# Shaping an antibody against an Oligoflexus antitoxin

The target is an MbcA/ParS/Xre antitoxin family protein from Oligoflexus.

Target sequence: MPNITAPSINQKERDRILTQAVLKAAGILALSQNDLSQIIGESEATMSRTFQGARTIRERSKEGELAVMLIRAFRSLDAIVGGKEQAIRHWFHTSNRHMGEMVPAELVKSVEGLSHVCAYLDAMRGKI

Starting antibody Fv, numbered sequentially along each chain: VH: QVQLQQSGPELVRPGASVKISCKASGYTFTRSGMNWVKQRPGQGLEWIGWILLLFGVTKYNEKFKGKATLTVDKSSSTAFMQLSSLTSEDSAVYFCATHYYGIADYWGQGTTVTVSS VL: DIVMTQAAFSNPVTLGTSASISCRSSKSLLGPFNINFLYWYLQRPGQSPQLLIYRASNRFSGVPDRFSGSGSGTDFALRISRVEAEDVGVYYCGQDLEDPDTFGTGTKLELK

Co-folded model of the target and the binder:
């Protein structure tokens, strides 16, 4: 069947785009390679290859789903503070009274914590 | 719609303990938590603390540490507050209120505790 | 602790007119994200408190638009336009910026 729209981005390109987005978000959030490996559930060795460009994160994987969630949290925070990177880093690494004095950067290292950080940021953006 | 149903009034003796329940309906309980608030006549509202269900984390007003103990039963969507070593100063109405990232938005009907000799 | 100060009584009001209730905090309530962590509650006679306004100026779900909140930092106000009989009760301001959460002592709204 002929394609009657512009060519779609193939899966390898989606994986590349996802990988670049999450690495950029991790950089702005001041998350180390070890931090990111814990967040998305990969070994440090695998994450090292990802940082070096030798590997992409697969969109259609559990790792990919967690990466999308982290990107969503980053985008919410970025929108709230108007792109101010120091404000992003400060909030992300400071204990939060409303989260039991836990730190968002530590919370995101579990699925439950990452989900909570996403929900908190959505609420602060006015989505409650 | 969130609704919070608290247990009935308690008449207790000094030195005893009491456990107040707060049953939530409307399924947000697992994604939020519960505040507890004390109201004595003429003294307004005092925050006791909250419990955040997902992480098993509690936070207490220092004034109530050792007095109040907050717990939850996930299977029944019920939060509990136990008050120990009761004195006349503990006679009050106690409210539960949902905890949604610092906001106490839905409140139970209140439970009156009367401590008398 | 952050002390929240309210007058014990508002001026009595006639139905259909406006009322204003003030709240002052001992410390700025402006927190992360430039959000004022200030809340307004109404407790009607014989009832539990109910949330009216969150983060200084946002009406909670189901709250009539005749209720509005304003202010920033240490000085806040709740305005009730077209006061109705059901608006009678005690109004509390509260904060959750710093541990412990604290409330004002309440302002009673009375009809003439």
């Amino acid at each position: 069947m002929p394609n009657i729209t512009a060519p779609s981005i193939n899966q390898k390109e989606r994986d590349r785009i996802l990988t670049q987005a999450v690495l950029k978000a991790a950089g702005i959030l001041a998350l180390s390679q070890n931090d990111l490996s814990q967040i998305i559930g990969e070994s440090e060795a695998t994450m090292s290859r990802t940082f070096q460009g030798a590997r992409t994160i697969r969109e259609r994987s559990k790792e990919g789903e967690l990466a999308v969630m982290l990107i969503r949290a980053f985008r919410s925070l970025d929108a709230i503070v108007g792109g101010k990177e120091q404000a992003i880093r400060h909030w992300f690494h400071t204990s939060n009274r409303h989260m039991g004095e836990m730190v968002p950067a530590e919370l995101v290292k579990s699925v439950e914590g990452l989900s909570h950080v996403c929900a908190y940021l959505d609420a602060m953006r006015g989505k409650i | 719609q969130v609704q919070l149903q608290q247990s009935g009034p308690e008449l207790v003796r000094p030195g005893a303990s009491v456990k107040i329940s707060c049953k939530a309906s409307g399924y947000t309980f697992t994604r939020s938590g519960m505040n507890w608030v004390k109201q004595r006549p003429g003294q307004g509202l005092e925050w006791i603390g909250w419990i955040l269900l997902l992480f098993g984390v509690t936070k207490y007003n220092e004034k109530f540490k050792g007095k109040a103990t907050l717990t939850v039963d996930k299977s029944s969507s019920t939060a509990f507050m136990q008050l120990s070593s009761l004195t006349s100063e503990d006679s009050a109405v106690y409210f539960c209120a949902t905890h949604y990232y610092g906001i106490a938005d839905y409140w139970g009907q209140g439970t009156t505790v009367t401590v008398s000799s | 602790d952050i002390v929240m100060t309210q007058a014990a009584f508002s001026n009595p009001v006639t139905l259909g007119t406006s009322a204003s209730i003030s709240c002052r905090s001992s410390k700025s309530l402006l927190g992360p994200f430039n959000i004022n962590f200030l809340y307004w509650y109404l407790q009607r006679p014989g009832q539990s408190p109910q949330l009216l306004i969150y983060r200084a100026s946002n009406r909670f779900s189901g709250v009539p638009d005749r209720f509005s909140g304003s202010g920033s930092g240490t000085d806040f106000a709740l305005r009730i336009s077209r006061v109705e009989a059901e608006d009678v009760g005690v109004y509390y301001c509260g904060q959750d910026l710093e541990d412990p959460d604290t409330f004002g002592t309440g302002t009673k709204l009375e009809l003439k």

All structures and binding effects here are computed predictions, untested by experiment.

## The R97–H98 loop and nearby helices

Predicted binding after heavy-chain G102→V and light-chain F37→S/D96→Q is much weaker. In the parent sequence, all three positions meet target H98: the CDR-H3 glycine grazes it, the CDR-L1 phenylalanine rests against it, and the CDR-L3 aspartate hydrogen-bonds to both it and R97. The variant has no reliable modeled pose. Disruption around this target loop is plausible, but no single substitution can be blamed.

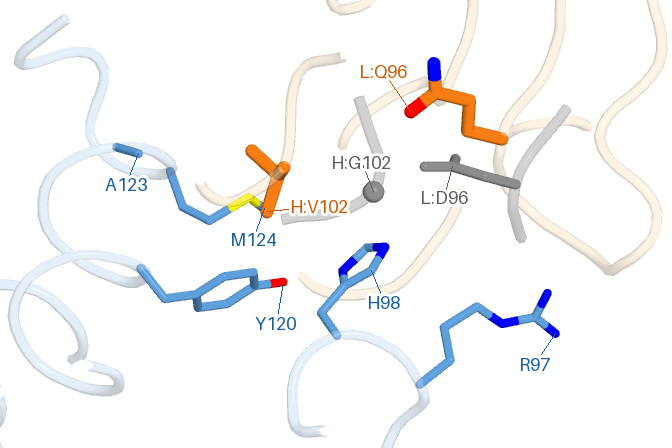
Light-chain D96→Q and heavy-chain G102→V near target R97, H98 and Y120, with old side chains gray, new ones orange and target residues blue. These views use one predicted model apiece and draw its polar contacts as dashes; a bond that most other predictions lack is treated as absent in the text.

Heavy-chain F55→V with light-chain F37→M/R55→V results in greatly weakened predicted binding. The design replaces the CDR-H2 ring lying against target M102, L107 and H116, the ring beside target H98, and a CDR-L2 arginine that hydrogen-bonds to the target backbone at A123 and M124. The shorter valines may fall short of these partners, though the new complex is too uncertain to tell. The starting sequence remains the parent.

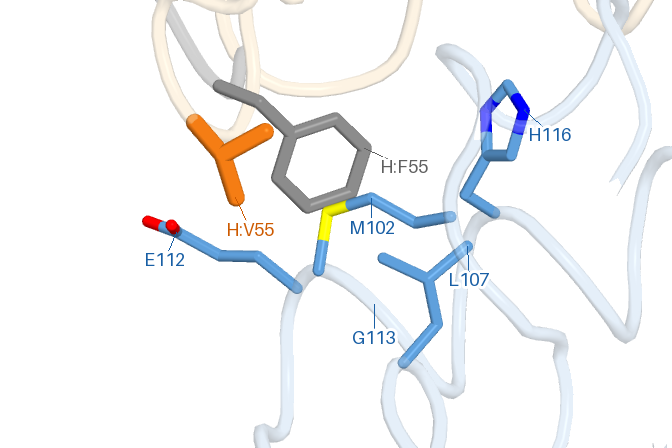
Heavy-chain F55→V beside target M102, L107 and H116.

## The surface around W91

For binding to the target, light-chain P32→F is predicted to be beneficial. The CDR-L1 proline only brushes target W91, whereas phenylalanine settles against H90, W91 and T94. A broad ring probably covers this partly aromatic surface better than compact proline can. The substitution joins the parent sequence.

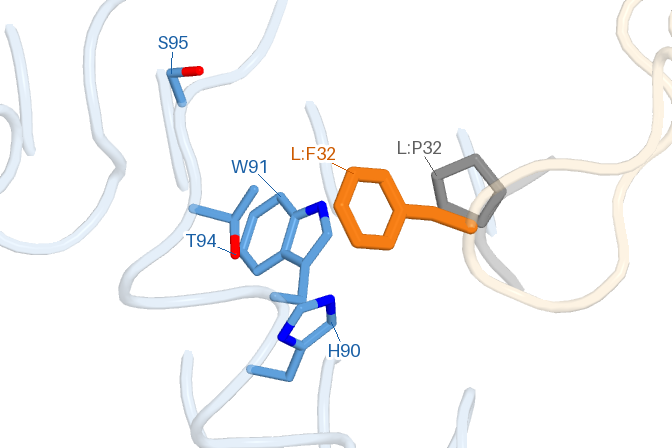
Light-chain P32→F beside target H90, W91 and T94.

## The H116–M124 helix and the neighboring loop

Modeled binding after heavy-chain R31→I/L52→F/Y101→S and light-chain R55→N is far weaker. Beforehand, heavy-chain Y101 in CDR-H3 lies along target H116, A119, Y120 and A123. Heavy-chain R31 skims target H116, heavy-chain L52 meets target M99, and light-chain R55 meets target M124. Serine cannot cover a helix face as tyrosine does, making it a suspect, but the substitutions come together and yield no dependable structure.

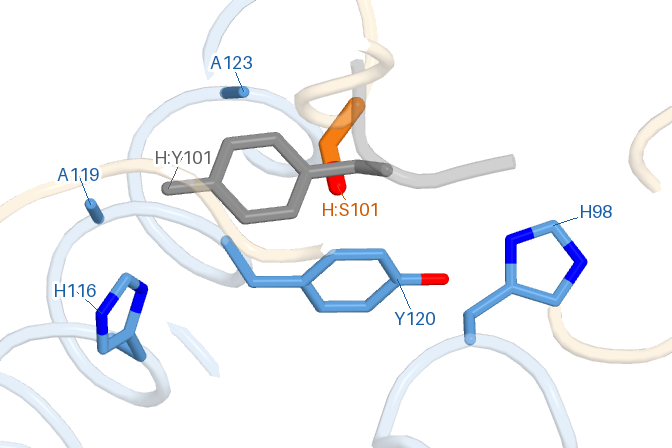
Heavy-chain Y101→S near target H116, A119, Y120 and A123.

The expected consequence of heavy-chain G102→N and light-chain F32→Y/I35→Y is roughly preserved binding. The asparagine makes fuller contact with target H98. Light-chain Y32 keeps target W91 but trades H90 and T94 for N96, H98 and a hydrogen bond to the R97 backbone. Light-chain Y35 hydrogen-bonds to the backbone of target M124, which isoleucine hardly reached. Losses elsewhere, including the salt bridge from heavy-chain K59 to target E101, may offset these gains. The parent sequence stays.

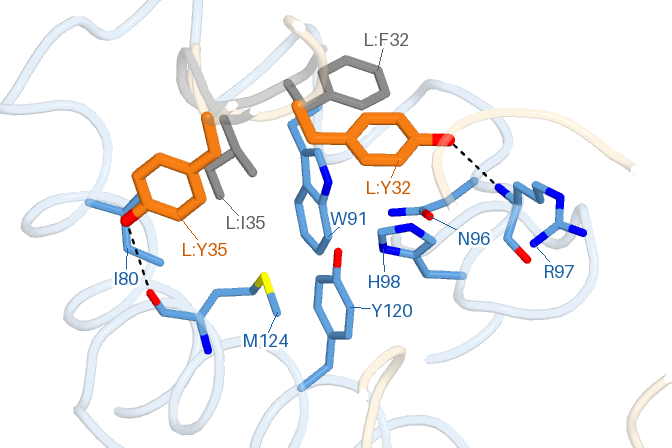
Light-chain F32→Y/I35→Y among target W91, N96, R97, H98 and M124.

Heavy-chain G102→M alone is detrimental to predicted binding. Glycine sits lightly against target H98, while methionine reaches target Y120. That added contact does not explain the decline; perhaps the long side chain crowds the site, or CDR-H3 benefits from glycine's flexibility.

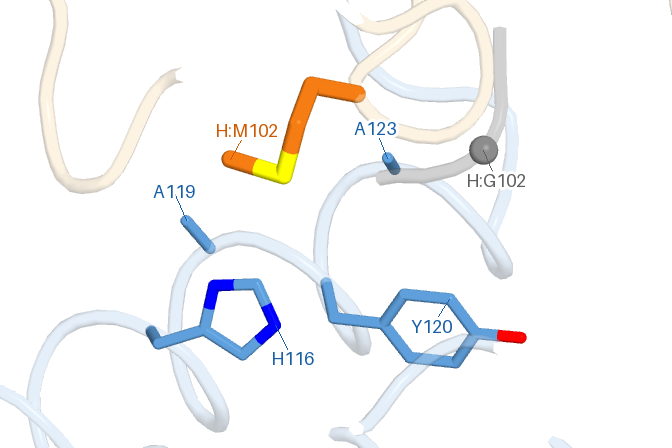
Heavy-chain G102→M near target H116, Y120 and A123, with the old binder overlaid on the new pose.

Computed binding after heavy-chain Y101→F/G102→T and light-chain D99→N is about the same. Phenylalanine retains target A119 and Y120 but loses H116 and A123, and threonine finds no stable partner. In CDR-L3, asparagine turns a salt bridge with target R97 into a hydrogen bond while removing a negative charge near target E101. Lost attraction and relieved repulsion may cancel. None of these substitutions is kept from this design.

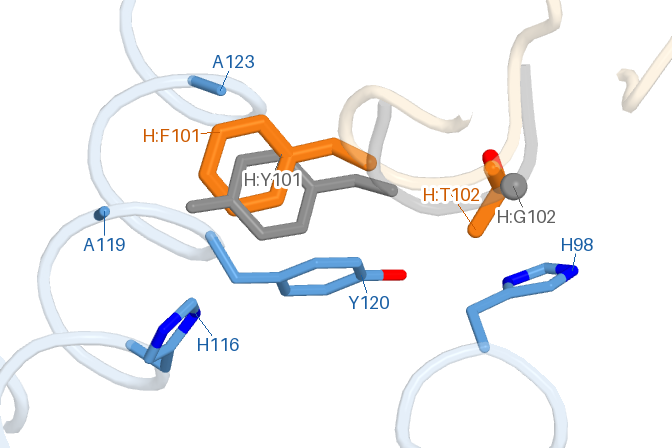
Heavy-chain Y101→F/G102→T near target H98, A119 and Y120.

Heavy-chain L52→W/Y101→F with light-chain D99→T brings strengthened predicted binding. Where the CDR-H2 leucine met target M99, tryptophan spans M99, G100 and H116. Phenylalanine keeps the tyrosine's helix contacts here, suggesting the hydroxyl is dispensable. Threonine gives up the salt bridge to target R97 but hydrogen-bonds to E101, which aspartate probably repelled, and target R97 gains a hydrogen bond from heavy-chain N35. Broader packing and a better charge match may both contribute. All three substitutions enter the parent sequence.

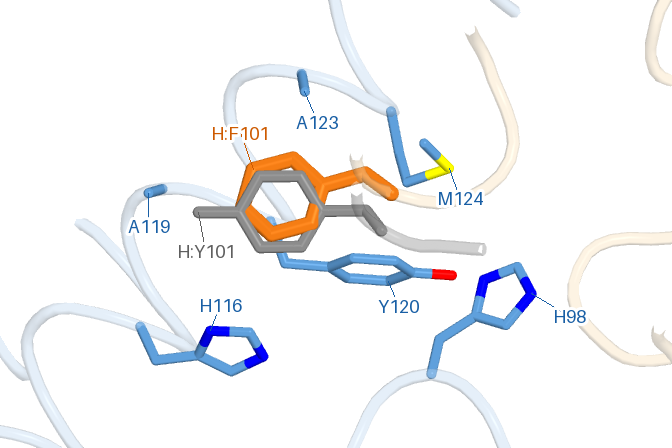
Heavy-chain Y101→F along target H116, A119, Y120 and A123.

## The G100–M102 stretch and the patch around L77

For modeled binding, heavy-chain G33→L is essentially neutral. The CDR-H1 glycine has no consistent target contact, and leucine extends to target G100. This extra touch apparently adds little, and the parent sequence is unchanged.

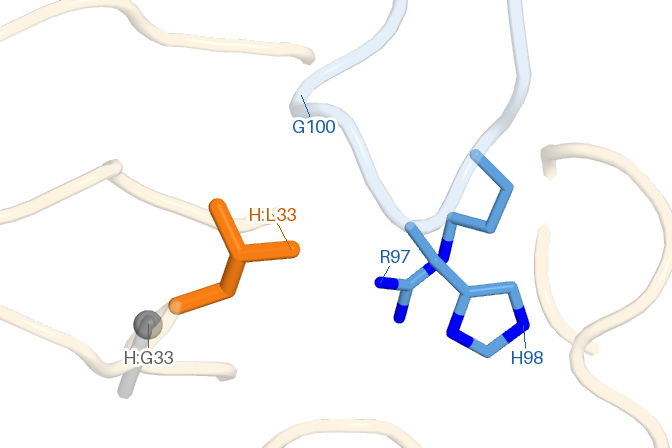
Heavy-chain G33→L beside target R97, H98 and G100.

Binding after heavy-chain R31→H and light-chain F33→M/R55→Y/T99→I is predicted to be much weaker. In the parent sequence, light-chain F33 of CDR-L1 nestles among target L77, I80, V81, W91 and L121, a hydrophobic patch that flexible methionine may fill less well. Isoleucine also cannot supply the threonine's side-chain hydrogen bonding, previously paired with target E101. The replaced heavy-chain arginine grazed target H116 and A119, and the light-chain one rested on target M124. Without a trustworthy new pose, the cause remains open.

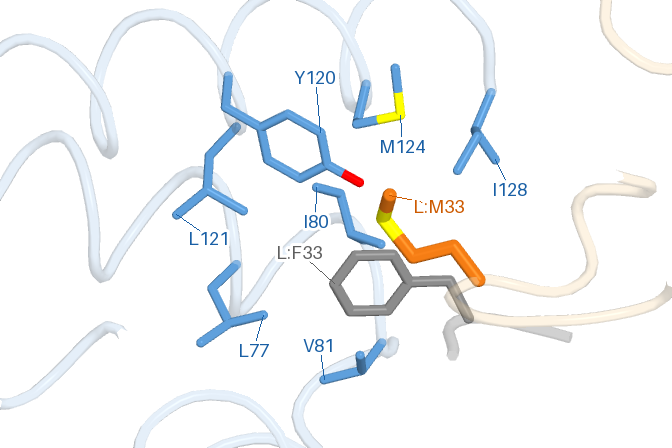
Light-chain F33→M near target L77, I80, V81 and L121.

The computed consequence of heavy-chain W50→E/F55→L and light-chain F32→K/I35→V is sharply weakened binding. Glutamate forms a salt bridge with target R97, replacing tryptophan's packing against R97 and G100. Leucine holds target M102 but lets go of L107, G113 and H116. Lysine only skims the target W91 surface that phenylalanine covered, while valine makes firmer contact with target M124. The lost aromatic packing seems to outweigh the gains.

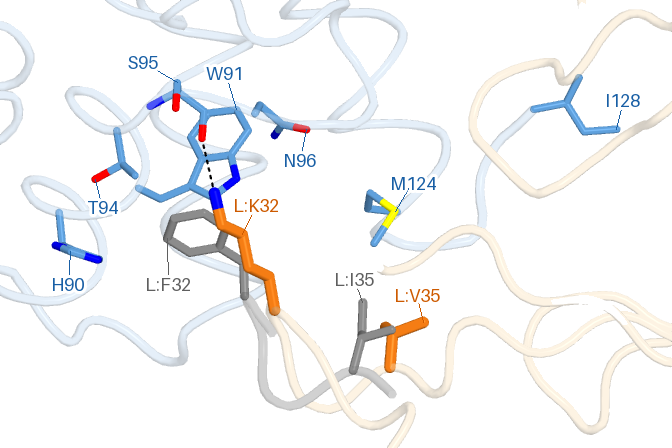
Light-chain F32→K/I35→V near target W91, T94 and M124.

Heavy-chain V57→K is about neutral for predicted binding. The CDR-H2 valine lies at the fringe of target G100 and M102. Lysine leans on M102 but forms no salt bridge with neighboring E101, which may be why it offers no clear advantage. The parent sequence keeps valine.

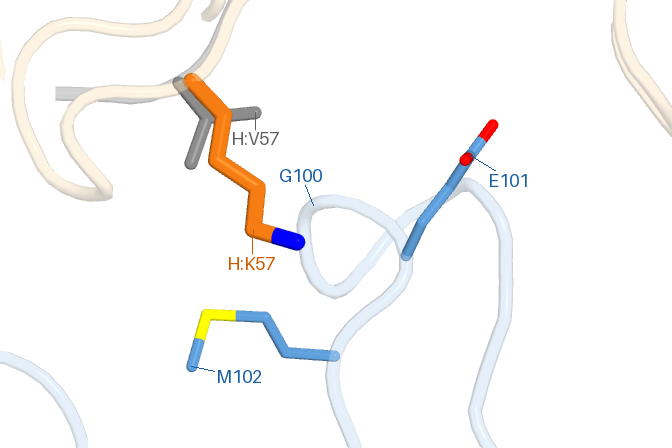
Heavy-chain V57→K beside target G100, E101 and M102.

## Around H98 and L107

Predicted binding after heavy-chain G33→L/F55→M and light-chain F37→W/D96→I is stronger. Tryptophan presents a larger ring to target H98. Isoleucine, like the aspartate before it, contacts H98, and it adds packing against target R97 while hydrogen-bonding to H98 through its backbone. Methionine keeps target L107 and exchanges M102, G113 and H116 for E112, while leucine just brushes target R97 and G100.

Because heavy-chain G33→L was neutral alone, the gain probably involves the other substitutions, perhaps through a snugger nonpolar surround for target H98. All four are carried forward.

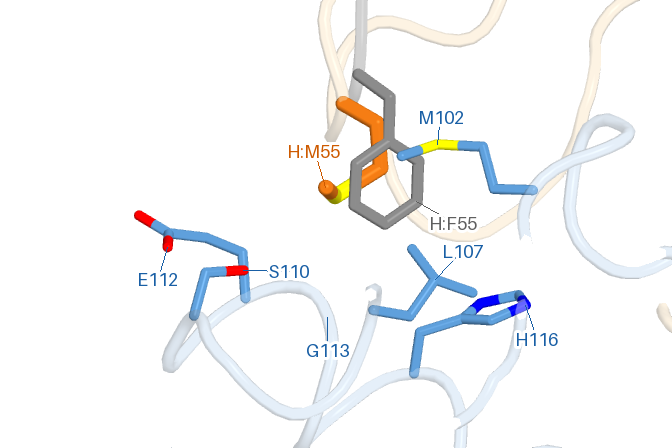
Heavy-chain F55→M among target M102, L107, E112 and H116.

## The hydrophobic surfaces and R97

Heavy-chain L54→P with light-chain F32→L/F33→Y/I35→P leads to weakened binding in the prediction. Tyrosine hydrogen-bonds to target H90 and the A87 backbone, but loses phenylalanine's contacts with L77, I80, L121 and I128. Leucine retains only a faint touch on target H90. The heavy-chain proline keeps target H116 but loses E112, and the light-chain proline loses a marginal contact with target I128. New polar bonds apparently fail to repay the lost packing, and the prolines may also reshape their loops.

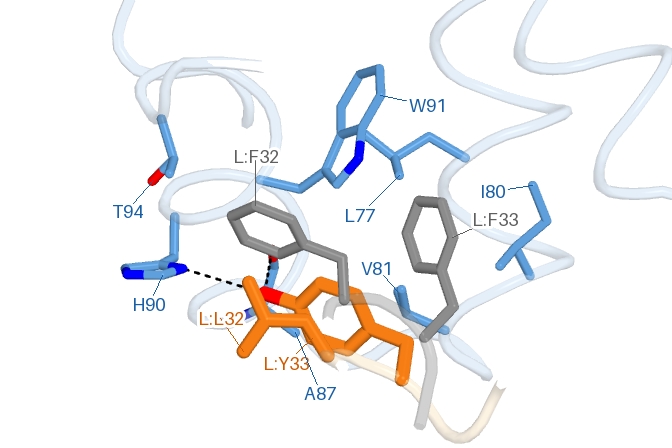
Light-chain F32→L/F33→Y near target V81, A87, H90 and W91.

For binding to the target, heavy-chain W50→N/M55→S/H99→Y is expected to be strongly detrimental. Asparagine loses tryptophan's contact with target G100, serine leaves target L107 and E112, and the CDR-H3 tyrosine lacks even histidine's slight touch on target R97. Elsewhere, the heavy-chain N35 hydrogen bond to target R97 and the heavy-chain K59 salt bridge to target E101 disappear. Small polar residues seem poorly suited to surfaces that bulky nonpolar ones covered.

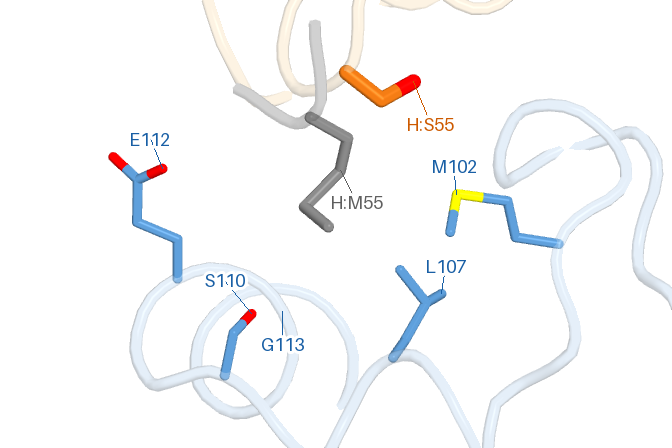
Heavy-chain M55→S near target M102, L107 and E112.

Modeled binding after heavy-chain L33→D and light-chain F33→Y/E98→A is far weaker. Aspartate turns a glancing contact with target R97 into a salt bridge, while alanine drops glutamate's slight contact with that residue. Tyrosine stays against target L77, I80, V81 and W91 but loses L121 and I128. Its hydroxyl may be unwelcome in this hydrophobic patch, and stripping water from the aspartate may be costly; this design cannot separate the two.

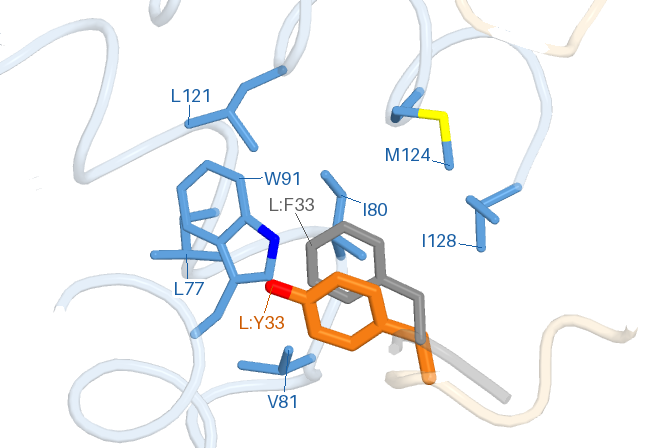
Light-chain F33→Y among target L77, I80, V81, W91 and L121.

## The whole interface

The best design carries heavy-chain G33→L/L52→W/F55→M/Y101→F and light-chain P32→F/F37→W/D96→I/D99→T, and is predicted to bind far better than the start.

Its sequence: VH: QVQLQQSGPELVRPGASVKISCKASGYTFTRSLMNWVKQRPGQGLEWIGWIWLLMGVTKYNEKFKGKATLTVDKSSSTAFMQLSSLTSEDSAVYFCATHYFGIADYWGQGTTVTVSS VL: DIVMTQAAFSNPVTLGTSASISCRSSKSLLGFFNINWLYWYLQRPGQSPQLLIYRASNRFSGVPDRFSGSGSGTDFALRISRVEAEDVGVYYCGQILETPDTFGTGTKLELK

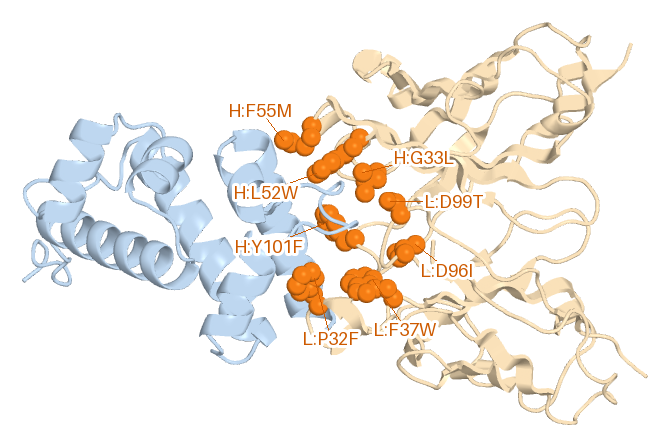
The final complex, with the target pale blue, the binder pale orange and side chains that differ from the start as orange spheres.

The predictions favor broad, largely aromatic packing. Light-chain F33 fills the target's L77, I80, V81 and L121 patch, and light-chain F32, the only improvement isolated on its own, covers target H90, W91 and T94. Heavy-chain position 101 suits a phenylalanine or tyrosine ring along target H116 to A123. Heavy-chain W50 and W52 cover the target loop around G100, while heavy-chain position 55 suits methionine or phenylalanine against target L107.

The target's loop favors a mix of packing and polar partners. Light-chain W37 and I96 flank target H98, heavy-chain N35 and light-chain D101 hold target R97, and heavy-chain K59 and uncharged light-chain T99 engage target E101.

The predictions argue against methionine at heavy-chain 102. Less certainly, since the evidence comes from combined substitutions, they disfavor small or polar replacements at heavy-chain 50, 55 and 101, and replacing light-chain F33 or R55. Above all, they discourage giving up hydrophobic coverage to gain a hydrogen bond or salt bridge.